# A Strand Edge and a Charged Helix: Designing a Minibinder for a Bacillus Acetyltransferase

A phenylalanine stands on an exposed strand of this target, a GNAT family acetyltransferase from Bacillus, next to a helix lined with leucines and positive charges.

The target, possibly one domain of the full protein: MLKYEVNHLVQESKEEGFNFLIKLINEYESKRNTFSKTGECLYGIFRGDTLIGIGGLNQDPYTKVNKIGRLRRFYIPKDYRRIGLGKLLLKKLLRHAENYFHVVVLHSDTKQGEEFYSANGFVKIGNYKGSSHLIRL

The 64-residue starting minibinder: MSRKERFEKEKRELKEDLREVGYNPDDFEFVYDDKKDRYTIAYYKGKDKKQPLYILPLYDKEER

Here is the predicted structure of the unmutated complex.
């Protein structure tokens, strides 16, 4: 089921050089990560039956502290990036996270990602334990 | 919290978020989908009613 909803995003993300949606599918189907631990979630934005945005939260696997969440698998296709959908999805995820985590971290390798997250309250922290940005909730 | 209270809370939050990103919440309809246990569905009813926009949990825990 997840594979069929995400498949076209996988193709678009691969064209941009990203492999994390393939990893999402593989980890979900193998039960290694079904976003089912306390505080975890996986959300999508749909236009009709078409998935046009995806993003999730995991407990941070690089620390032993359960009050640190990690934003993962966040992707909006190029055609949908200028109309506020990324911010809308991020706000939904952070509202969910407020009930479970004190801090959300993420890693972003692109200038566009850095600008997006900084505009939405994340602070750059360098590259520490797989994290480039952090927001305190 | 009852389903009604959760739906109303999620609706208020989504409306606030829509305003912050530049949309008018009055251009949306908010519907609860019982079959998928989704608490908030927002349809952009202005320009394209056939292609609604909504945010959903893709894979829910047992309470959803």
């Amino acid at each position: 089921m997840l594979k069929y909803e995400v498949n076209h995003l996988v193709q678009e993300s691969k064209e941009e050089g990203f492999n994390f949606l393939i990893k999402l599918i593989n980890e979900y189907e193998s039960k290694r990560n079904t976003f089912s631990k306390t505080g975890e979630c996986l959300y999508g934005i749909f236009r009709g039956d078409t998935l046009i945005g995806i993003g999730g939260l995991n407990q941070d696997p690089y620390t032993k502290v359960n009050k640190i969440g990690r934003l993962r698998r966040f992707y909006i296709p190029k055609d949908y990036r200028r109309i506020g959908l990324g911010k809308l999805l991020l706000k939904k995820l952070l509202r969910h996270a407020e009930n479970y985590f004190h801090v959300v971290v993420l890693h972003s390798d692109t200038k566009q990602g850095e600008e997006f997250y900084s505009a939405n309250g994340f602070v750059k922290i360098g590259n520490y334990k797989g994290s480039s940005h952090l927001i305190r909730l | 919290m009852s389903r009604k209270e959760r739906f109303e809370k999620e609706k208020r939050e989504l409306k606030e978020d829509l305003r912050e990103v530049g949309y008018n919440p009055d251009d949306f309809e908010f519907v609860y989908d019982d079959k998928k246990d989704r608490y908030t569905i927002a349809y952009y009813k202005g320009k394209d009613k056939k292609q609604p926009l909504y945010i959903l949990p893709l894979y829910d825990k047992e309470e959803r």

The binder's third strand pairs with the target's backbone around that phenylalanine, Phe46. Its first helix lies against the target's helix, presenting acidic side chains to Lys91 and Arg95.

Every structure here is computed, and every effect reflects a prediction model's score for the interface, with nothing measured. Each round changes the parent, the best design so far, and only a variant that outscores the parent replaces it.

## The strand and its flanking loops

Round 1: what happens with Glu20→Ser and Leu58→Phe?

Result: the variant is a poorer predicted binder, and the model cannot place it confidently. In the parent, Glu20 forms a salt bridge with the target's Lys91, while Leu58 nestles among target residues Leu42, Tyr43, Gly44, Phe46 and Ile54. Serine gives up the charge and phenylalanine may crowd the pocket, so either could be responsible.

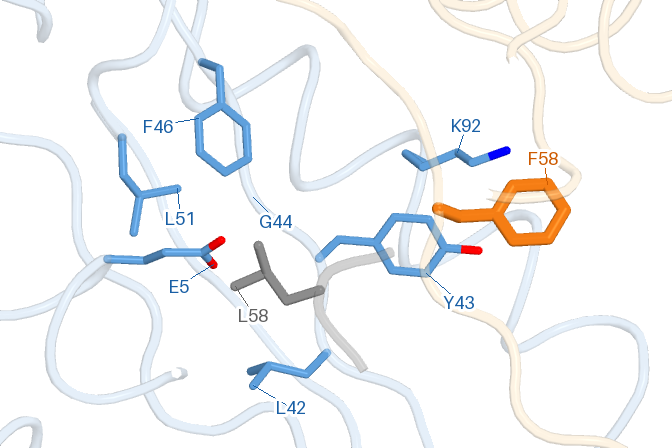
Leu58→Phe laid onto the parent's pose near the target's Leu42, Tyr43 and Phe46, with the old side chain gray, the new one orange and target residues blue. Dashes in these pictures mark polar contacts in a single prediction; the text counts only contacts that most of the models share.

Round 2: how do the loop changes Thr40→Pro and Lys61→Gln fare?

Result: the pair is superior by the score, and both carry forward. Neither position holds a steady contact with the target, before or after. Elsewhere, the binder's Arg64 gains a hydrogen bond to the backbone of the target's Phe35, and its Leu53 loses touch with the target's Leu85. Any benefit is presumably indirect.

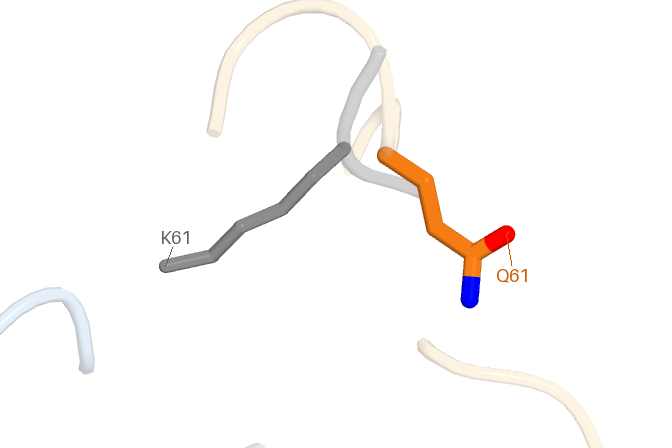
Lys61→Gln, with the old binder laid onto the new pose and no target residue close enough to draw.

Round 3: what about Asp17→Glu with Pro57→Lys?

Result: this design is far less likely to bind, by the model, which finds no reliable pose. The parent's Asp17 rests against the target's Lys91 and forms a salt bridge with Arg95, and its Pro57 lies on the target's Tyr43. With helix and strand altered together, this round cannot apportion the loss.

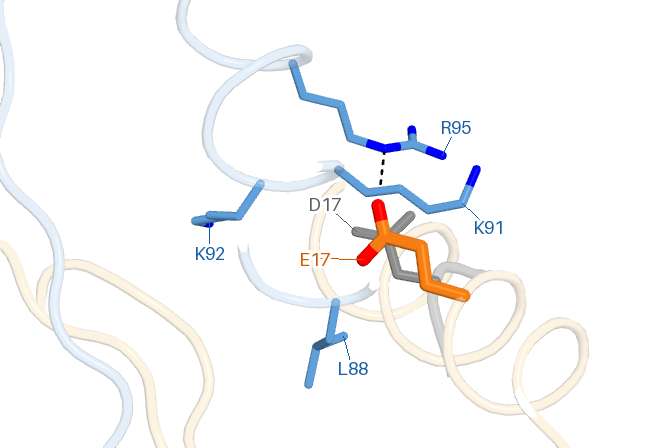
Asp17→Glu beside the target's Leu88, Lys91, Lys92 and Arg95.

Round 4: what does Leu58→Met do, just past the strand?

Result: it gives a better predicted binder, which becomes the parent. Methionine keeps leucine's backbone hydrogen bonds to the target's Lys3 and Leu42, retains all its packing partners and adds the target's Leu51. The binder's Tyr59 gains a hydrogen bond to the Leu42 backbone, though its Leu14 and Ile55 leave the target's Leu88. A flexible, nonpolar chain plausibly adapts well to this pocket.

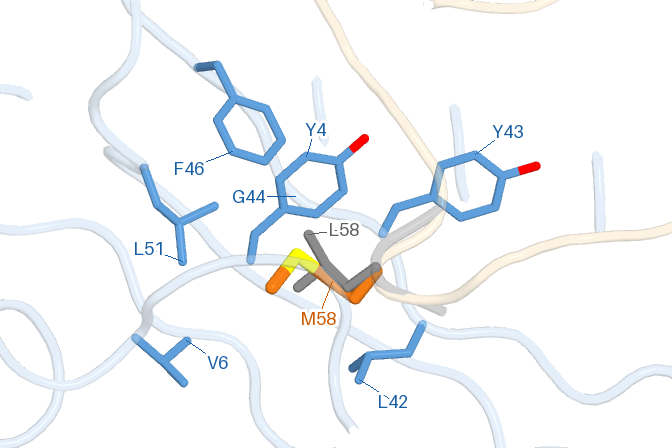
Leu58→Met among the target's Tyr4, Leu42, Phe46 and Leu51.

Round 5: and Gln51→Asn, in the loop before the strand?

Result: the variant is inferior by the score. Glutamine both touches the target's Arg47 and hydrogen-bonds to it, whereas asparagine only touches it. The same amide, one carbon shorter, probably falls short of the bond.

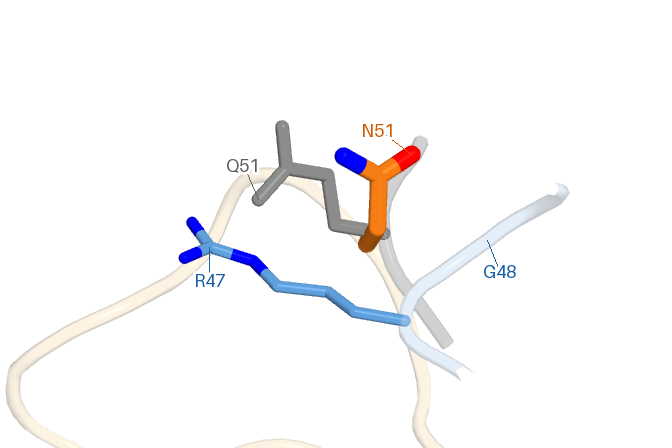
Gln51→Asn next to the target's Arg47 and Gly48.

## The helix face and the strand beside it

Round 6: how does the binder respond to Val21→Ala and Pro57→Asn?

Result: it is expected to be a much weaker binder. Valine touches the target's Lys87 and Leu88, but alanine reaches only Lys87. Asn57 still meets the target's Tyr43, while the binder's Tyr59 loses its hold on Leu42. Thinner nonpolar packing at either changed position could contribute.

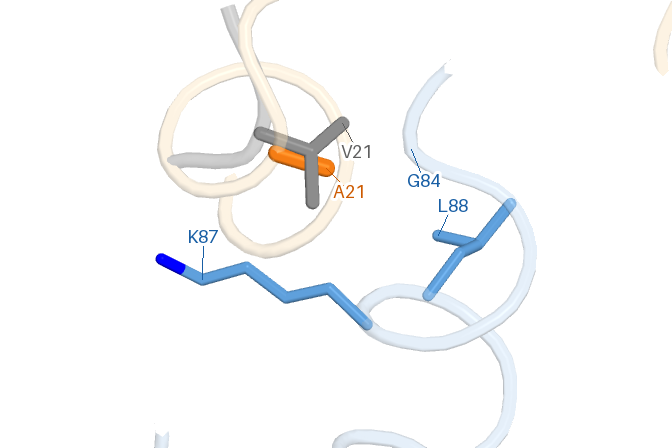
Val21→Ala facing the target's Gly84, Lys87 and Leu88.

Round 7: what follows from Leu56→Asn and Arg64→Gln?

Result: the design is far inferior by the score. Leu56 lies against the target's Tyr4 and Phe46. Asparagine keeps the Phe46 contact and the backbone bond to Gly44, but trades packing on Tyr4 for a hydrogen bond. Arg64 only grazes the target's Phe35, and glutamine finds no lasting partner. A polar group between two aromatic rings is a plausible cost, though it is not tested alone.

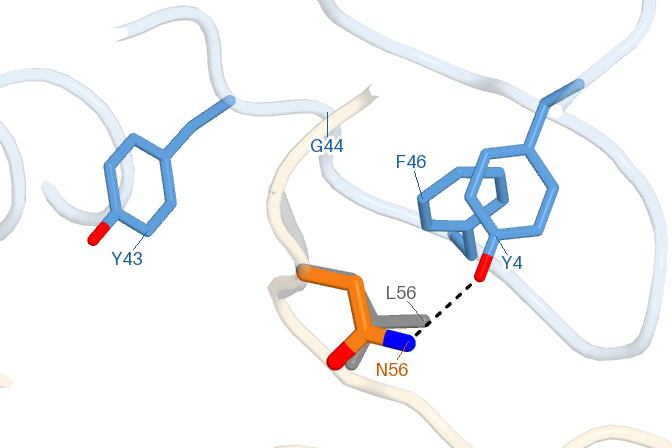
Leu56→Asn near the target's Tyr4, Gly44 and Phe46.

Round 8: where do Asp17→Ser and Met58→His lead?

Result: to a much poorer predicted binder, with no dependable pose. Serine cannot replace aspartate's salt bridge to the target's Arg95, and histidine brings a rigid, polar ring to the largely nonpolar pocket that methionine fills. Either might be enough.

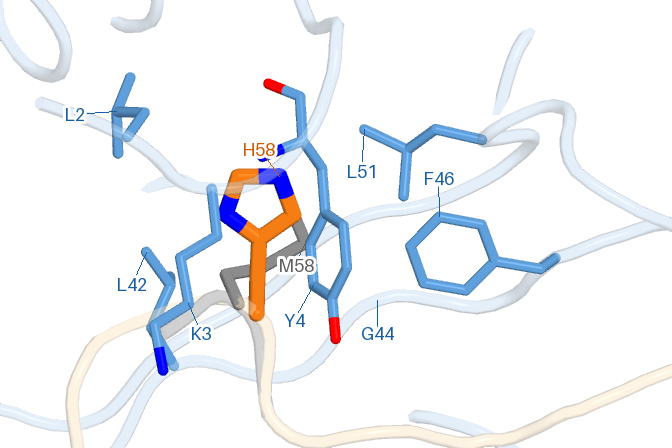
Met58→His among the target's Tyr4, Leu42, Phe46 and Leu51.

Round 9: what is the effect of Leu18→Glu with Tyr59→Ile?

Result: binding is far less likely, by the model, and the binder's placement is uncertain. In the parent, Leu18 meets the target's Leu88, and Tyr59 covers Cys41 and Leu42 while hydrogen-bonding to the Leu42 backbone. One change puts a charge at a greasy contact and the other removes a broad ring, so both are suspects.

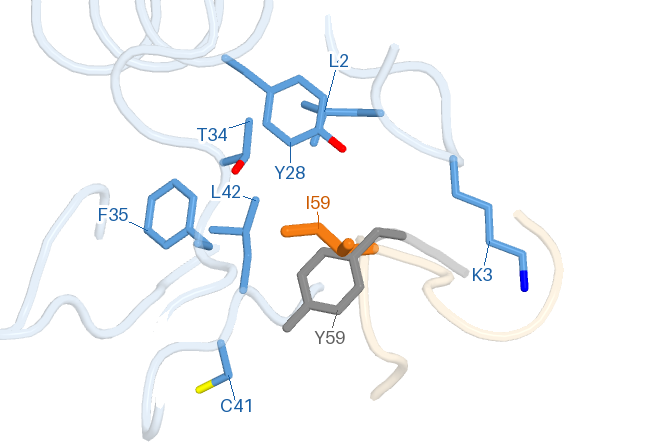
Tyr59→Ile near the target's Phe35, Cys41 and Leu42.

Round 10: what does Asp17→Glu do alone?

Result: the variant is expected to bind much more weakly. Glutamate preserves both the contact with the target's Lys91 and the salt bridge to Arg95, but its neighbors rearrange. The binder's Glu13 replaces Glu16 as a partner for Arg95, Val21 leaves the target's Leu88, and Gln51 loses its hydrogen bond to the target's Arg47. The extra carbon may disturb how the helix sits, suggesting that length matters as well as charge.

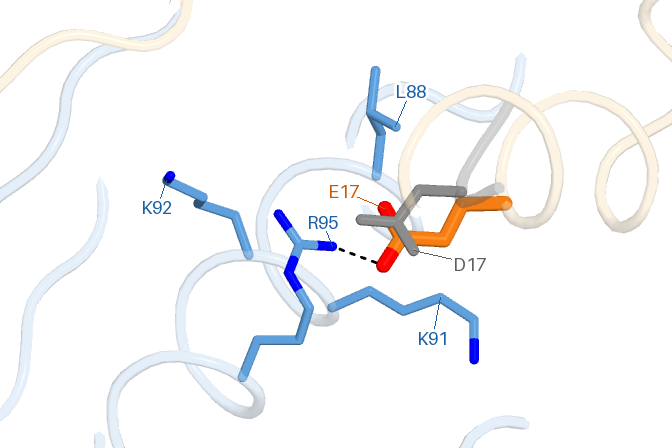
Asp17→Glu with the target's Lys91 and Arg95 nearby.

## The aromatic patch and the salt bridges

Round 11: how do Tyr54→His and Pro57→Phe play out on the strand?

Result: this is a poorer predicted binder. Tyr54 packs against and hydrogen-bonds with the target's Phe46 and Gly48, whereas histidine hardly brushes Phe46. The pose shifts, with Phe57 lying on Phe46 where proline had lain on Tyr43, and the binder's Lys36 nearing the target's like-charged Lys3. Together the changes appear to unsettle the strand pairing.

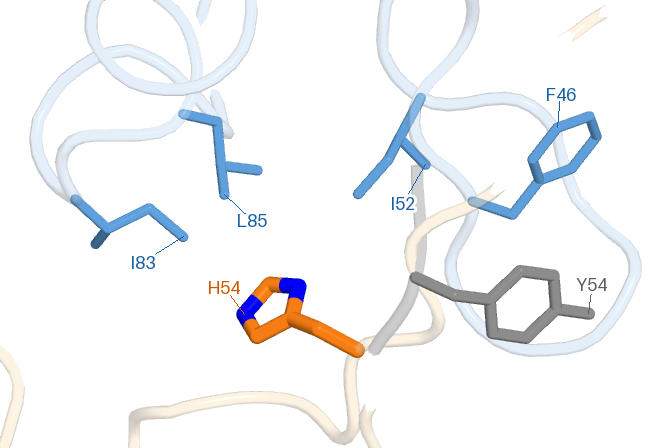
Tyr54→His near the target's Phe46, Ile52, Ile83 and Leu85, with the old binder laid onto the new pose.

Round 12: what about Glu13→Thr and Glu20→Gln on the helix?

Result: by the score, the variant is far inferior. Threonine still touches the target's Arg95, but Gln20 offers Lys91 only a hydrogen bond in place of a salt bridge. The binder's Glu10 and Glu16 also lose their bridges to Lys92 and Arg95. Removing two acids probably weakens the match to this basic surface.

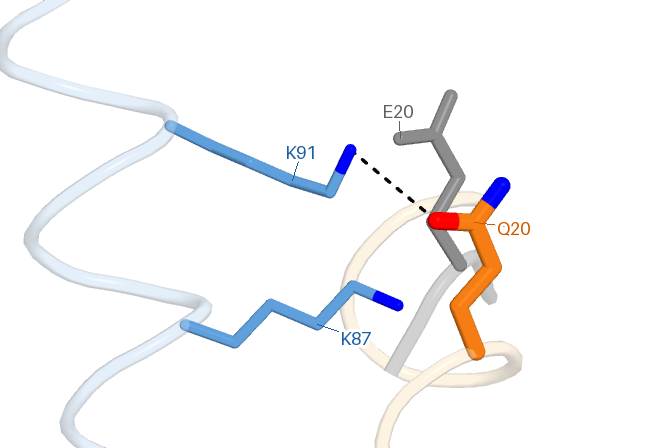
Glu20→Gln opposite the target's Lys87 and Lys91.

Round 13: what comes of Asp17→Glu with Met58→Pro?

Result: the model rates binding far less likely and settles on no clear pose. Proline lacks the backbone NH that could serve in methionine's bonds to the target's Lys3 and Leu42. However, Asp17→Glu is already very costly alone, so proline's share is unknown.

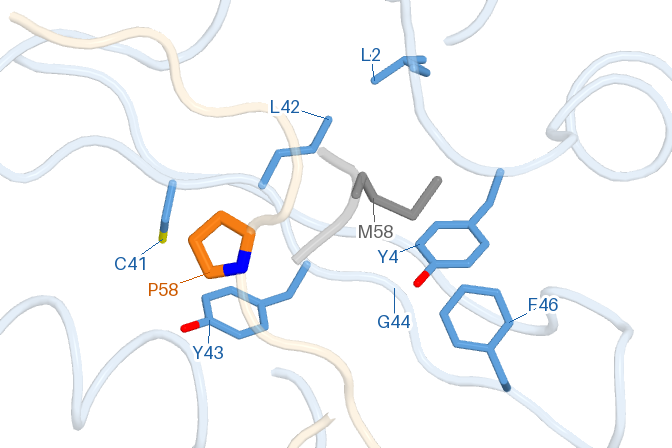
Met58→Pro laid onto the parent's pose, near the target's Tyr4, Leu42 and Phe46.

Round 14: and Pro57→Lys by itself?

Result: a much weaker binder is expected. Lysine touches the target's Tyr43 just as proline does, so the contacts do not explain the drop. Proline may fix the shape of the strand's end. That would fit the asparagine and phenylalanine variants too, although both carry a second change.

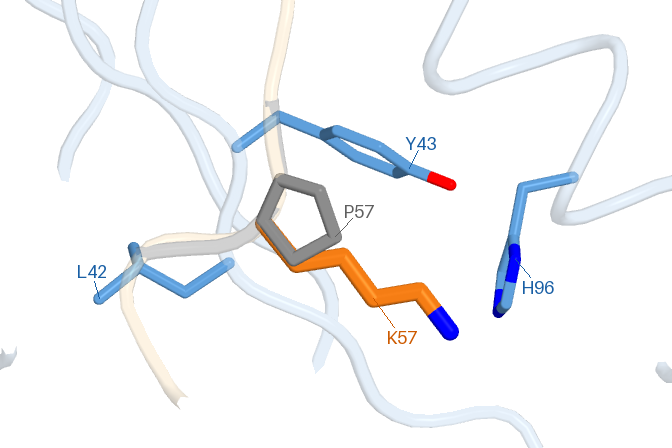
Pro57→Lys beside the target's Leu42, Tyr43 and His96.

Round 15: how do Glu16→Asp and Tyr54→Asn fare?

Result: they make a far poorer predicted binder. The shorter Asp16 only skims the target's Arg95, losing the salt bridge. Asn54 keeps the backbone pairing with the target's Phe46, but loses tyrosine's packing there and its contacts with Gly48. Reduced reach at either position could account for the decline.

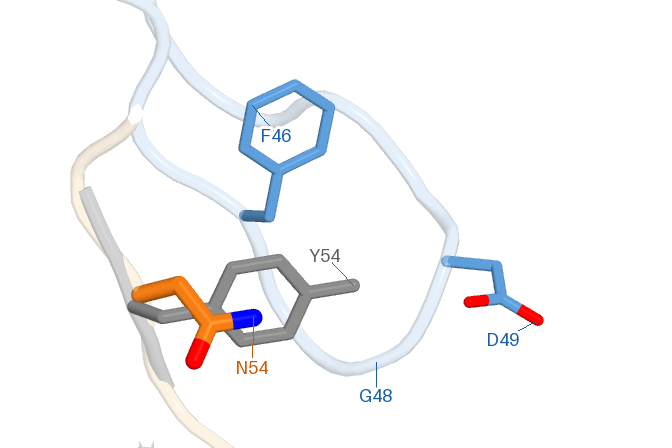
Tyr54→Asn near the target's Phe46, Gly48 and Asp49.

## The loops around the site

Round 16: what happens with Asp37→Arg and Met58→Leu?

Result: the design is more likely to bind, by the model, and becomes the parent. Position 37 has no steady target contact in either form. Leu58 now matches all of methionine's contacts, including the target's Leu51, so that contact is not unique to methionine. Elsewhere, the binder's Tyr39 settles on the target's Tyr43, and Leu14 and Ile55 regain the target's Leu88. Since leucine trails methionine in round 4, Arg37 may help indirectly, but it is never tested alone.

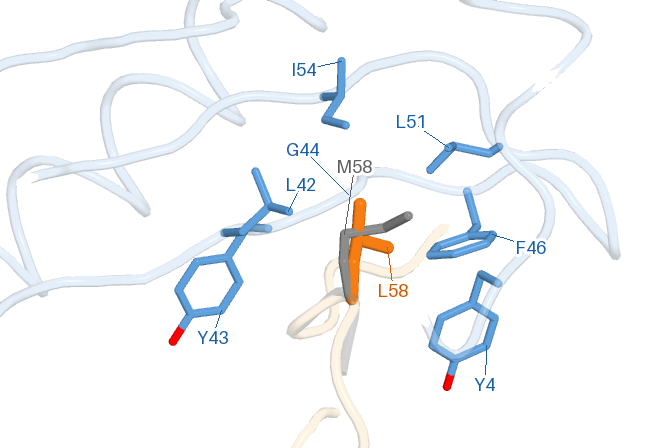
Met58→Leu among the target's Tyr4, Leu42, Phe46, Leu51 and Ile54.

Round 17: what does Tyr23→Ala do, in the loop after the first helix?

Result: the variant is far inferior by the score and has no trustworthy pose. Tyr23 hydrogen-bonds to the backbone of the target's Ile83. Alanine has neither the hydroxyl nor the ring, so it likely removes an anchor, and perhaps support for the binder's own fold.

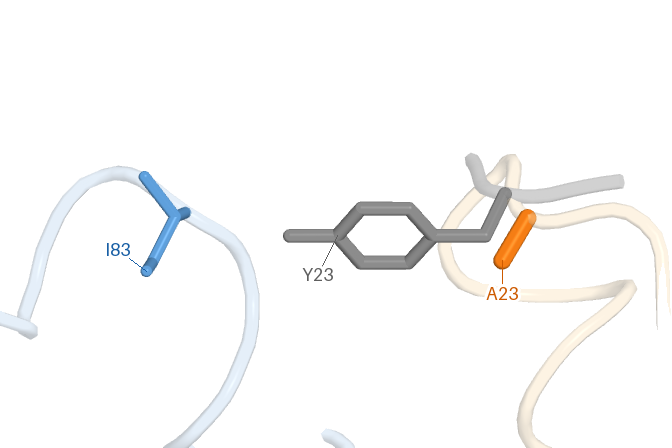
Tyr23→Ala next to the target's Ile83.

## The whole interface

The best design comes from round 16. It is a far better predicted binder than the start, with a confidently modelled interface, and differs by Asp37→Arg, Thr40→Pro and Lys61→Gln.

Its sequence: MSRKERFEKEKRELKEDLREVGYNPDDFEFVYDDKKRRYPIAYYKGKDKKQPLYILPLYDQEER

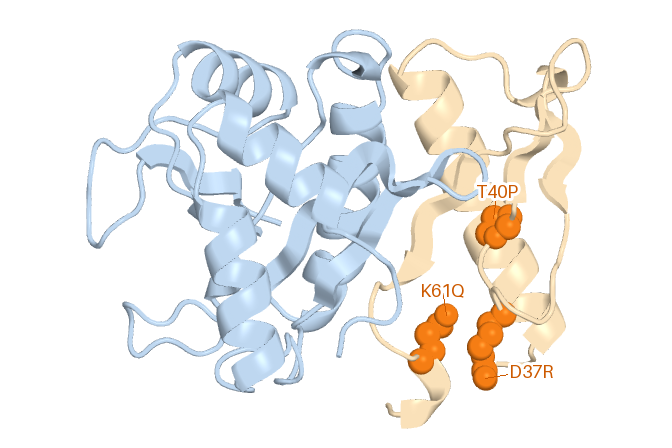
The final complex, with the target pale blue, the binder pale orange and side chains that differ from the start as orange spheres.

Along the target's strand, the predictions favor backbone pairing from binder positions 52, 54, 56 and 58. The preferred side chains are Tyr54 and Leu56 against the target's Phe46, Pro57 on Tyr43, leucine or methionine in the pocket at 58, and Tyr59 over Leu42. On the flanks, they favor the reach of Gln51 toward the target's Arg47 and of Tyr23 toward Ile83.

Against the target's helix, they favor binder acids Glu16, Asp17 and Glu20 facing Arg95 and Lys91, with nonpolar Leu14, Leu18, Val21 and Ile55 around Lys87 and Leu88. Loop positions without steady target contact offer room to vary.

The clearest changes to avoid, each tested alone, are Asp17→Glu, Tyr23→Ala, Pro57→Lys and, less severely, Gln51→Asn. More tentatively, the paired changes argue against neutralizing the helix's acids, shrinking Tyr54, putting polar side chains at nonpolar contacts, or placing a ring at position 58.